Target, an anti-sigma factor antagonist from Kitasatospora: MIDDEAFTVTVYDSDAGPVLACAGDLDLDTAPQLAAALEHALAARPAVLHIDLNDVDFISSSGLNVLLHARMDSEGAGCALWLTRPSQAATHLLEITGAGKVFTVTAELPAVR

Starting binder, a nanobody (VHH): QVQLVESGGGLVRTGGSLRLSCAASGSDSNILMAKWYRQAPGLQREWIATIYLLDGTEYASSVEGRFTGSRENEETVYLYLNNLEPEDTAVYYCEVLIAGEPESYWGQGTQVTVSS

In silico complex, binder last:
Amino acid sequence: MIDDEAFTVTVYDSDAGPVLACAGDLDLDTAPQLAAALEHALAARPAVLHIDLNDVDFISSSGLNVLLHARMDSEGAGCALWLTRPSQAATHLLEITGAGKVFTVTAELPAVR
Amino acid sequence: QVQLVESGGGLVRTGGSLRLSCAASGSDSNILMAKWYRQAPGLQREWIATIYLLDGTEYASSVEGRFTGSRENEETVYLYLNNLEPEDTAVYYCEVLIAGEPESYWGQGTQVTVSS
Repeated sequence: MIDDEAFTVTVYDSDAGPVLACAGDLDLDTAPQLAAALEHALAARPAVLHIDLNDVDFISSSGLNVLLHARMDSEGAGCALWLTRPSQAATHLLEITGAGKVFTVTAELPAVR
Repeated sequence: QVQLVESGGGLVRTGGSLRLSCAASGSDSNILMAKWYRQAPGLQREWIATIYLLDGTEYASSVEGRFTGSRENEETVYLYLNNLEPEDTAVYYCEVLIAGEPESYWGQGTQVTVSS
């Protein structure tokens, strides 16, 4: 059978705020899982929220749309939204679409507590 | 510096159609995502449609099947309103996320009035 891989979102704290650590492919089938996690995290109205993309090597248009939707929602929640550790492929997607400029993008996570 | 203008509203009879337009202007204003809302007098603003950058639209159940959102180009999105009913009377607004801008932008609103 084809699919033992689960897309996962793990939430934990860092010294610079909560982190949603994503792993797996972000595509049509998995984007709703990230969207739900983002909705829950933003309901707490954190000052900063990090989306860690280190273990995400593929982002489809559906995945990008979830990130953009969260970007608009974060503004309403007073939350700064950061994308951390995107792969080279993910970074390129953000550049060619112009979407990277609407996020704060960094190569590093905040220090672990 | 970016300005957002909604247009296309007006007075129309029940069963009629309108096309609303939301256009960004200013420097190089590329819309990444747009949301349409409406607000009837005395009510809260209601989300009705989302138009995504890379294809796809999403609609509130109250308008699904009757309204269609689309992107004309990088600076302009449309909302087609079909089979209009008096309950659709409202000021319609768009909210857009613009490439290179840290915050979203709202238009001034365009009035739609549906008569019996």

The site is a mostly helical face of the target, where hydrophobic L68, M72 and V102 lie among polar N65, H69 and T97 and charged R71, D73, E75 and K101. All three binder CDRs reach it. Numbering is sequential along each chain, with no antibody scheme, and mutations are always in the binder.

Every structure and binding effect here is computed, not measured. Each variant is built on, and compared with, the current lead, initially the starting binder.

## Variant 1

The I98L+E103R mutant looks like a wash in the prediction. In CDR3, R103 removes a negative charge near target E75 but only grazes E75 and R71, while position 98 stays marginal. Relieving that repulsion apparently offers little here, and the lead is unchanged.

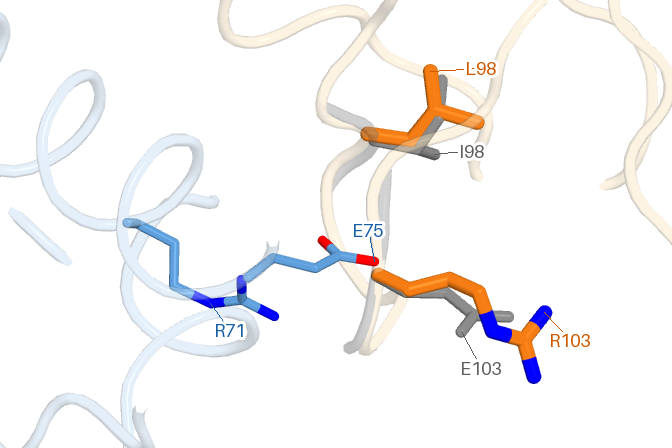
E103R+I98L near target R71 and E75, with old side chains in gray, new ones in orange and target residues in blue. The close-ups each come from a single predicted structure, whose polar contacts are dashed; some don't hold up in repeat predictions, and the text doesn't count them.

## Variant 2

The short version for L32T+L53F+G100H+S104Y: much worse predicted binding. The model cannot place this binder reliably, so its new contacts are unknown. The replaced leucines, in CDR1 and CDR2, both rested on target L68, but no single mutation can be blamed.

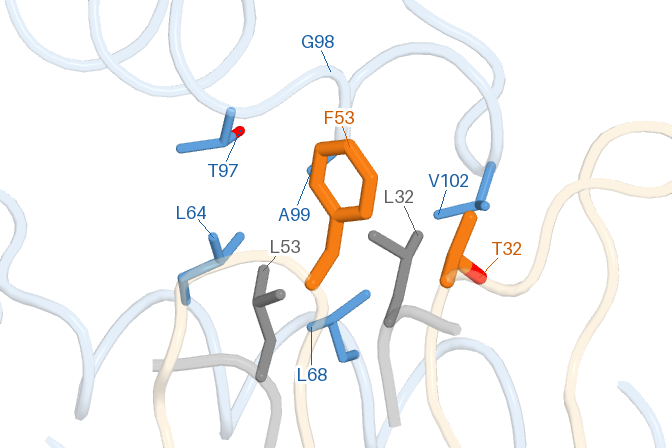
L53F+L32T with target L64, L68, T97 and V102.

## Variant 3

M33W+Y52Q+L53S+E95M is predicted to disfavor binding. Again the binding mode is uncertain. The original residues covered target N65, L68, H69, M72 and T97, so the mutations may disturb too much of the central interface at once.

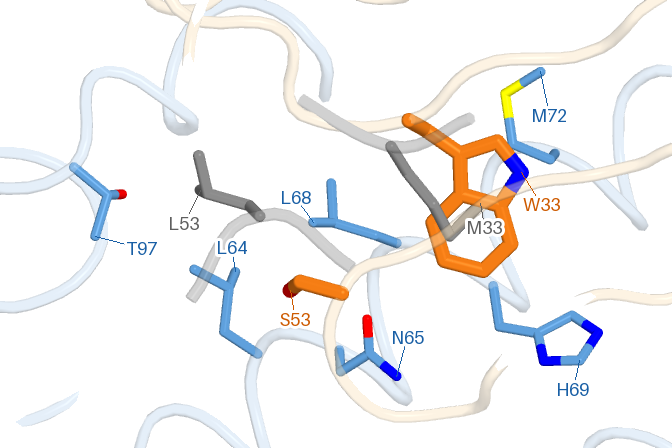
M33W+L53S with target N65, L68, H69 and M72.

## Variant 4

The model suggests that L32F+A99D leaves affinity far lower than before. No dependable complex emerges. Binder L32 sat against target L68, A99 and V102, where a ring may be too bulky; alternatively, the new CDR3 aspartate may suit its nonpolar surroundings poorly.

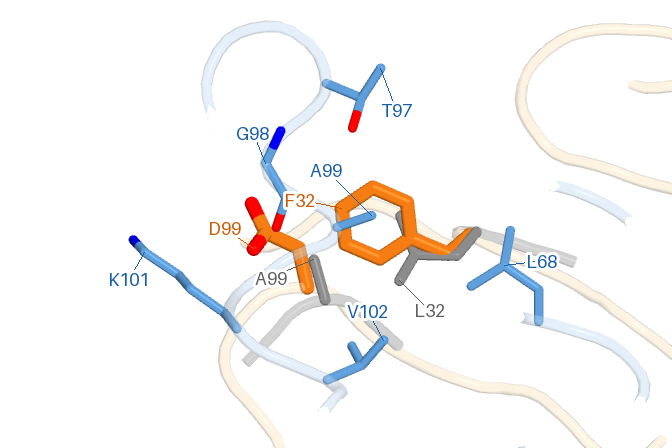
L32F+A99D with target L68, G98, A99 and V102.

## Variant 5

Consider N30R+E95L. Relative to the current lead, predicted affinity is raised. In CDR3, L95 keeps the glutamate's contact with target M72, and a hydrocarbon plausibly suits methionine better than a carboxylate does. In CDR1, R30 lands near the like-charged target K101, which gains a salt bridge to binder D28. Both mutations carry forward.

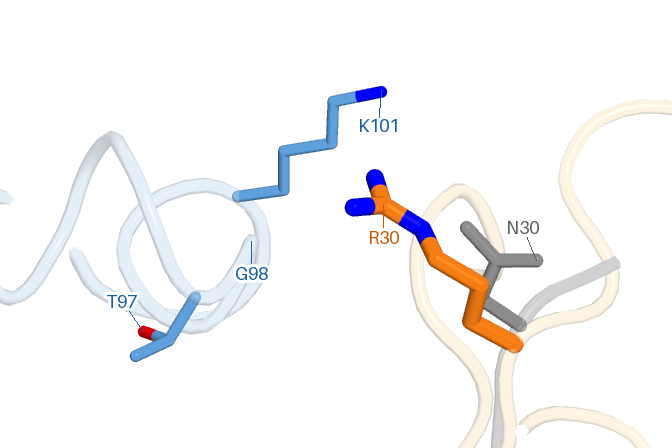
N30R with target T97, G98 and K101.

## Variant 6

The R30T+L97Y mutant looks like a big step backward in the model. Binder Y97 keeps the leucine's contacts and adds a hydrogen bond to target R71, but T30 makes no lasting contact. The D28 salt bridge and binder K35's hydrogen bond to target H69 both go. New hydrogen bonds need not mean a better design.

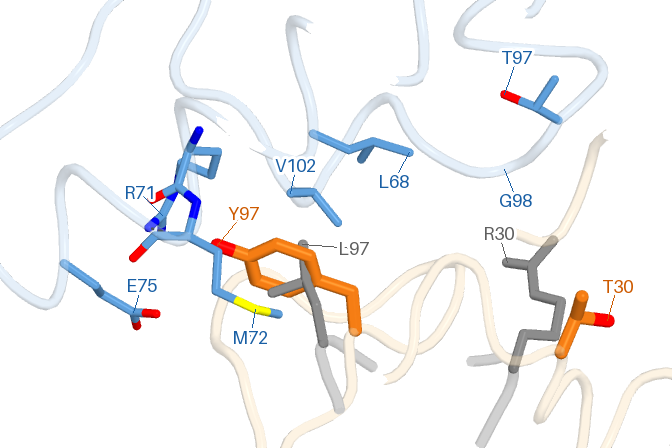
L97Y+R30T with target R71, M72, T97 and V102.

## Variant 7

The short version for K35Q+A99N: likely worse binding. In CDR1, Q35 still touches target M72 but gives up the lysine's hydrogen bond to H69 and salt bridge to D73. Binder N99 settles against target G98, which apparently does not offset the losses.

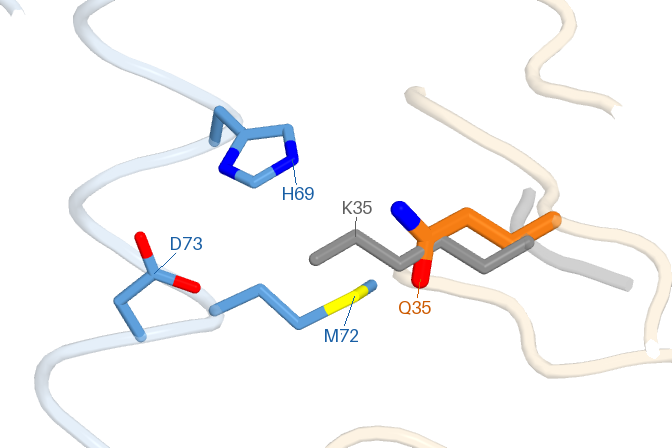
K35Q with target H69, M72 and D73.

## Variant 8

L53R+D55S+V96P+G100R is predicted to disfavor binding strongly. Binder R53 trades hydrophobic contact with target L68 for contact with T97 and a hydrogen bond to its backbone. Binder S55 bonds to target S61 and N65, while P96 and R100 offer little contact. Charge at 53 may be costly, as may a proline constraining CDR3.

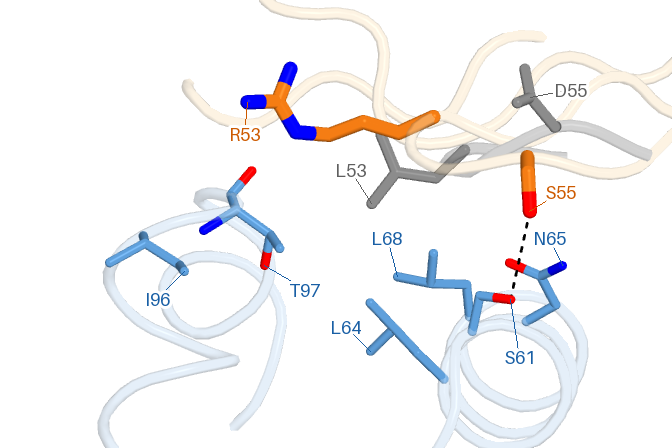
L53R+D55S with target S61, N65, L68 and T97.

## Variant 9

The model suggests that D28E+L53Q leaves affinity lower than before. Binder E28 loses the salt bridge to target K101, and Q53 leaves target L68, merely brushing T97. This fits a preference for a hydrophobic residue at 53, though the effects are not separated.

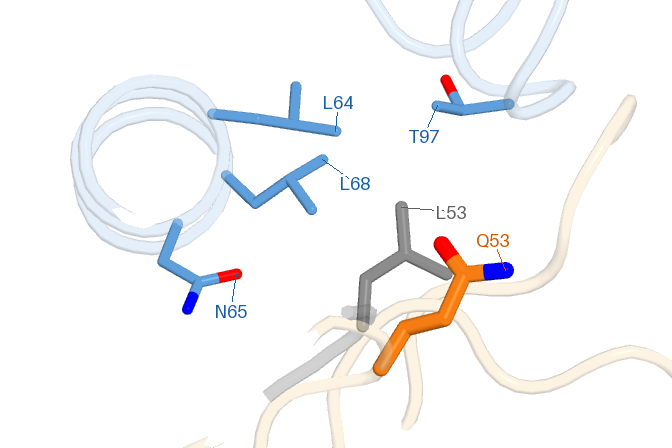
L53Q with target L64, N65, L68 and T97.

## Variant 10

Consider Y52I+P102Q. Predicted affinity is lowered. In CDR2, I52 still meets target N65. In CDR3, Q102 keeps the backbone hydrogen bond to target R71 and adds a bond to the backbone of K101. Binder D28 and L53 lose their partners, so removing the aromatic ring or the proline may shift the fit.

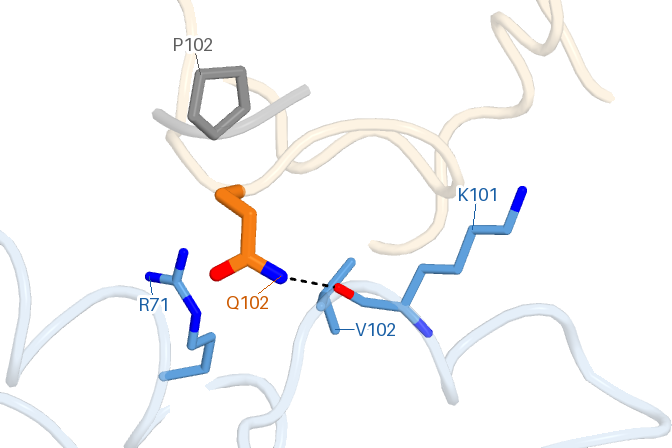
P102Q with target R71, K101 and V102.

## Variant 11

The D28N+L53F mutant looks like a predicted improvement. Where leucine reached target L68, F53 spans L64, L68 and T97, and its backbone bonds to N65. Binder N28 gives up the salt bridge, while R30 hydrogen-bonds to the backbone of target T97. Fuller hydrophobic coverage plausibly helps, and the bridge appears dispensable. This becomes the current lead.

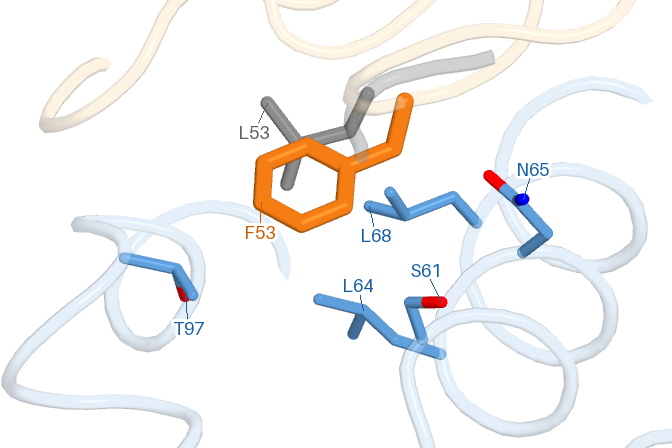
L53F with target L64, N65, L68 and T97.

## Variant 12

The short version for M33L+A99Q: likely worse binding. In CDR1, L33 retains target L68, H69 and M72 but no longer reaches N65. Binder Q99 stays against target G98, although neighboring G100 loses its backbone hydrogen bond there. Branched leucine may fit less well than flexible methionine.

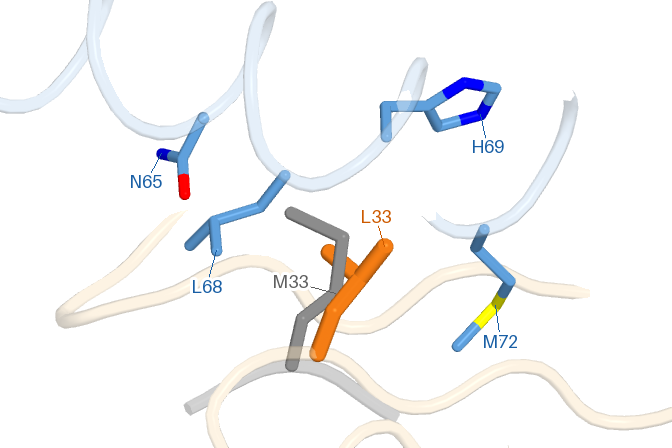
M33L with target N65, L68, H69 and M72.

## Variant 13

A99G+P102T is predicted to disfavor binding. Binder G99 loosens the contact with target G98, while T102 preserves the backbone hydrogen bond to target R71. Contacts gained elsewhere leave the result poorly explained, though both mutations could make CDR3 floppier.

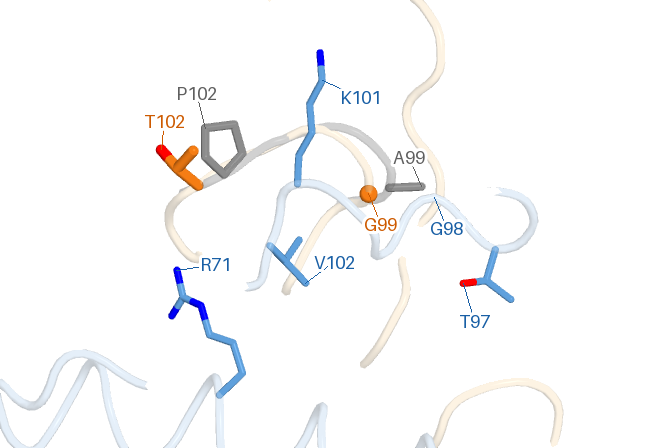
P102T+A99G with target R71, G98 and V102.

## Variant 14

The model suggests that F53L+L95E+I98L+A99Q leaves affinity far lower than before. Binder L53 retreats to target L68 alone, and E95 puts a negative charge against target M72 and near E75. Contacts at 98 and 99 hardly change. Undoing the earlier hydrophobic gains probably accounts for much of the drop.

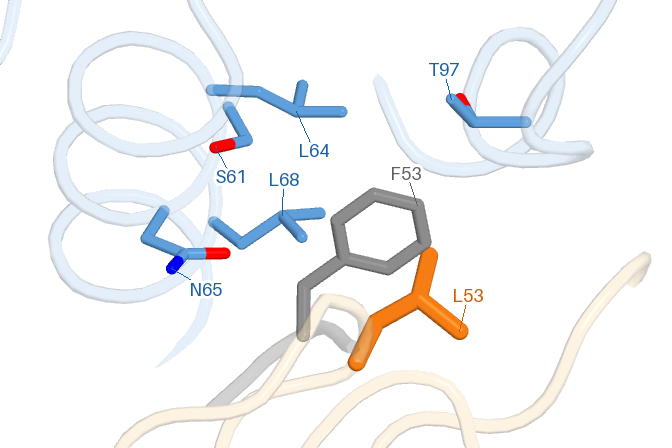
F53L with target L64, N65, L68 and T97.

## Variant 15

Consider Y52F+F53I+G100Q+E103P. Predicted affinity is raised. Binder F52 keeps target N65 and H69 without a hydroxyl, while I53 holds only T97. Binder Q100 loses the backbone bond to target G98, but P103 gains target V102.

Binder R30 now lies along target T97 and bonds to the backbones of I96 and T97, while binder K35 loses its salt bridge. The better-seated arginine and a stiffer CDR3 may contribute, but no mutation is isolated. All four carry forward.

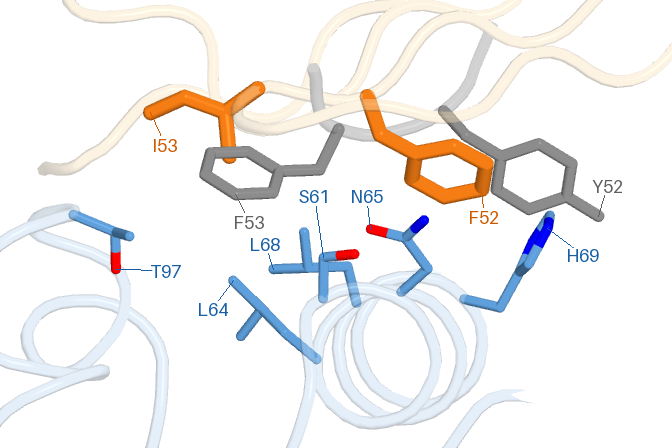
F53I+Y52F with target N65, L68, H69 and T97.

## Variant 16

The I53V+L95E+Q100G+P102E mutant looks like a step backward in the model. The smaller V53 only skims target L64, L68 and T97, and E95 returns a charge to target M72. Binder G100 and E102 make only faint contacts, and the salt bridge from binder E101 to target R71 is lost. Poorer hydrophobic contact is one plausible cause.

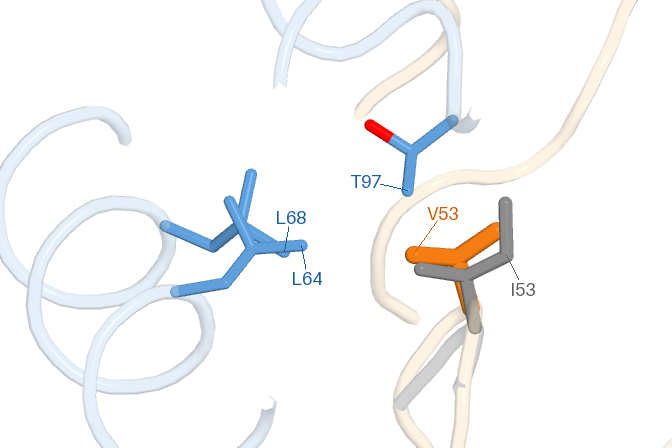
I53V with target L64, L68 and T97.

## Variant 17

The short version for R30K+M33L: likely worse binding. Binder K30 keeps the bond to the target T97 backbone but loses the one to I96, perhaps because lysine lacks arginine's broad hydrogen-bonding head. Binder L33 touches the same residues as methionine, yet F52 and E58 lose target H69. Either mutation could be responsible.

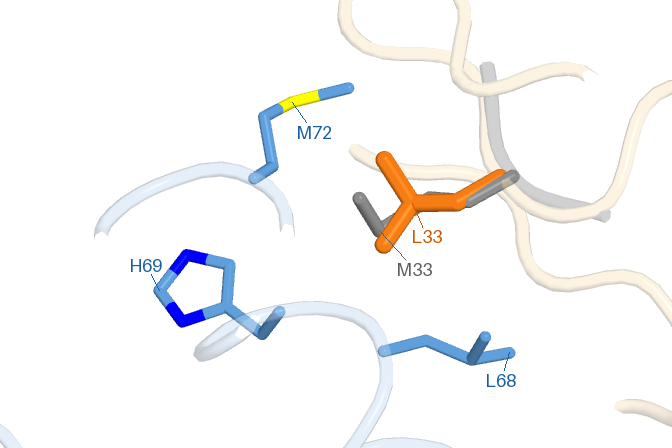
M33L with target L68, H69 and M72.

## Variant 18

L32Q+V96I has a roughly neutral predicted influence on binding. Binder Q32 gives up target L68 and V102, keeps A99 and hydrogen-bonds to the backbone of T97, possibly an even trade. Binder I96, like valine, scarcely reaches target M72. The current lead stays.

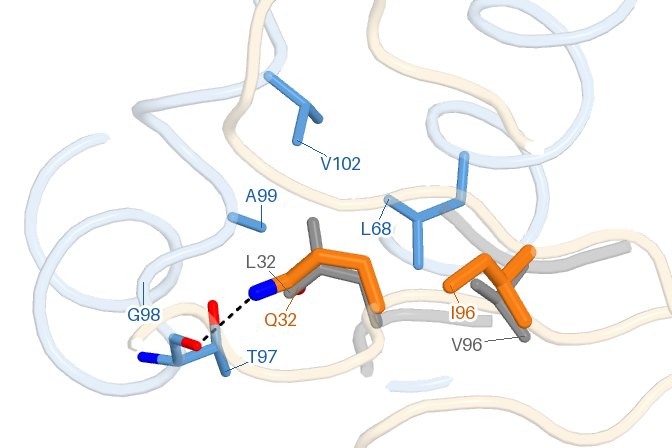
L32Q+V96I with target L68, T97, A99 and V102.

## Variant 19

The model suggests that R30S+F52T leaves affinity far lower than before. Binder S30 loses the arginine's hold on target I96 and T97. Binder T52 hydrogen-bonds to target N65 but no longer covers H69, and nearby D55 and E58 lose their hydrogen bonds. Both side chains seem too short for their roles.

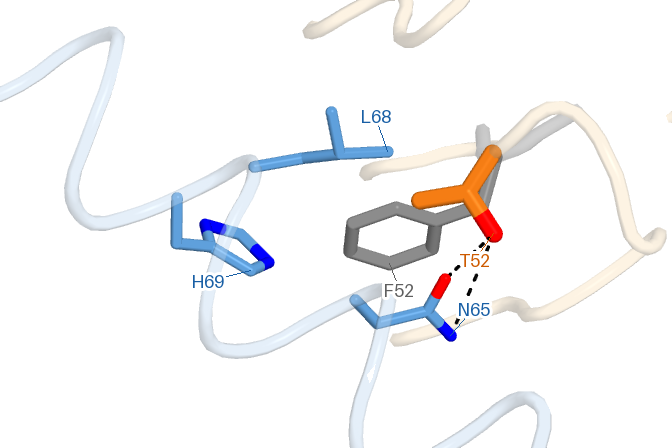
F52T with target N65, L68 and H69.

## What the predictions favor

The best design is variant 15, which carries D28N+N30R+Y52F+L53I+E95L+G100Q+E103P relative to the start. It has a confidently modelled interface and far better predicted binding than the starting binder.

Final sequence: QVQLVESGGGLVRTGGSLRLSCAASGSNSRILMAKWYRQAPGLQREWIATIFILDGTEYASSVEGRFTGSRENEETVYLYLNNLEPEDTAVYYCLVLIAQEPPSYWGQGTQVTVSS

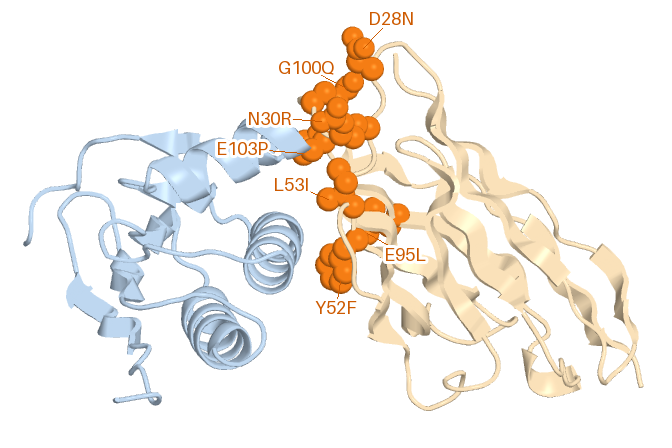
The final complex, with the target in pale blue, the binder in pale orange and side chains that differ from the start as orange spheres.

Mutations always came in groups, so preferences at single positions are inferences. The predictions favor hydrophobic cover over target L68, M72 and V102, supplied by binder L32, M33, L95, L97 and P103. Position 32 also tolerates glutamine. In CDR2, they favor an aromatic residue at 52 against target N65 and H69, and a sizeable hydrophobic one, isoleucine or phenylalanine, at 53 beside target T97.

Around this core, they favor arginine at binder 30, reaching the backbones of target I96 and T97. Binder D55 bonds to target S61 and N65, E58 to H69, E101 to R71 and S104 to E75. The early salt bridges from binder D28 and K35 appear unnecessary.

The predictions argue against shortening the side chain at 30, losing the ring at 52, placing small or polar residues at 53, and restoring glutamate at 95. Variants that replace M33, A99 or P102 in the binder also fare worse, and an added hydrogen bond often fails to make up for lost fit.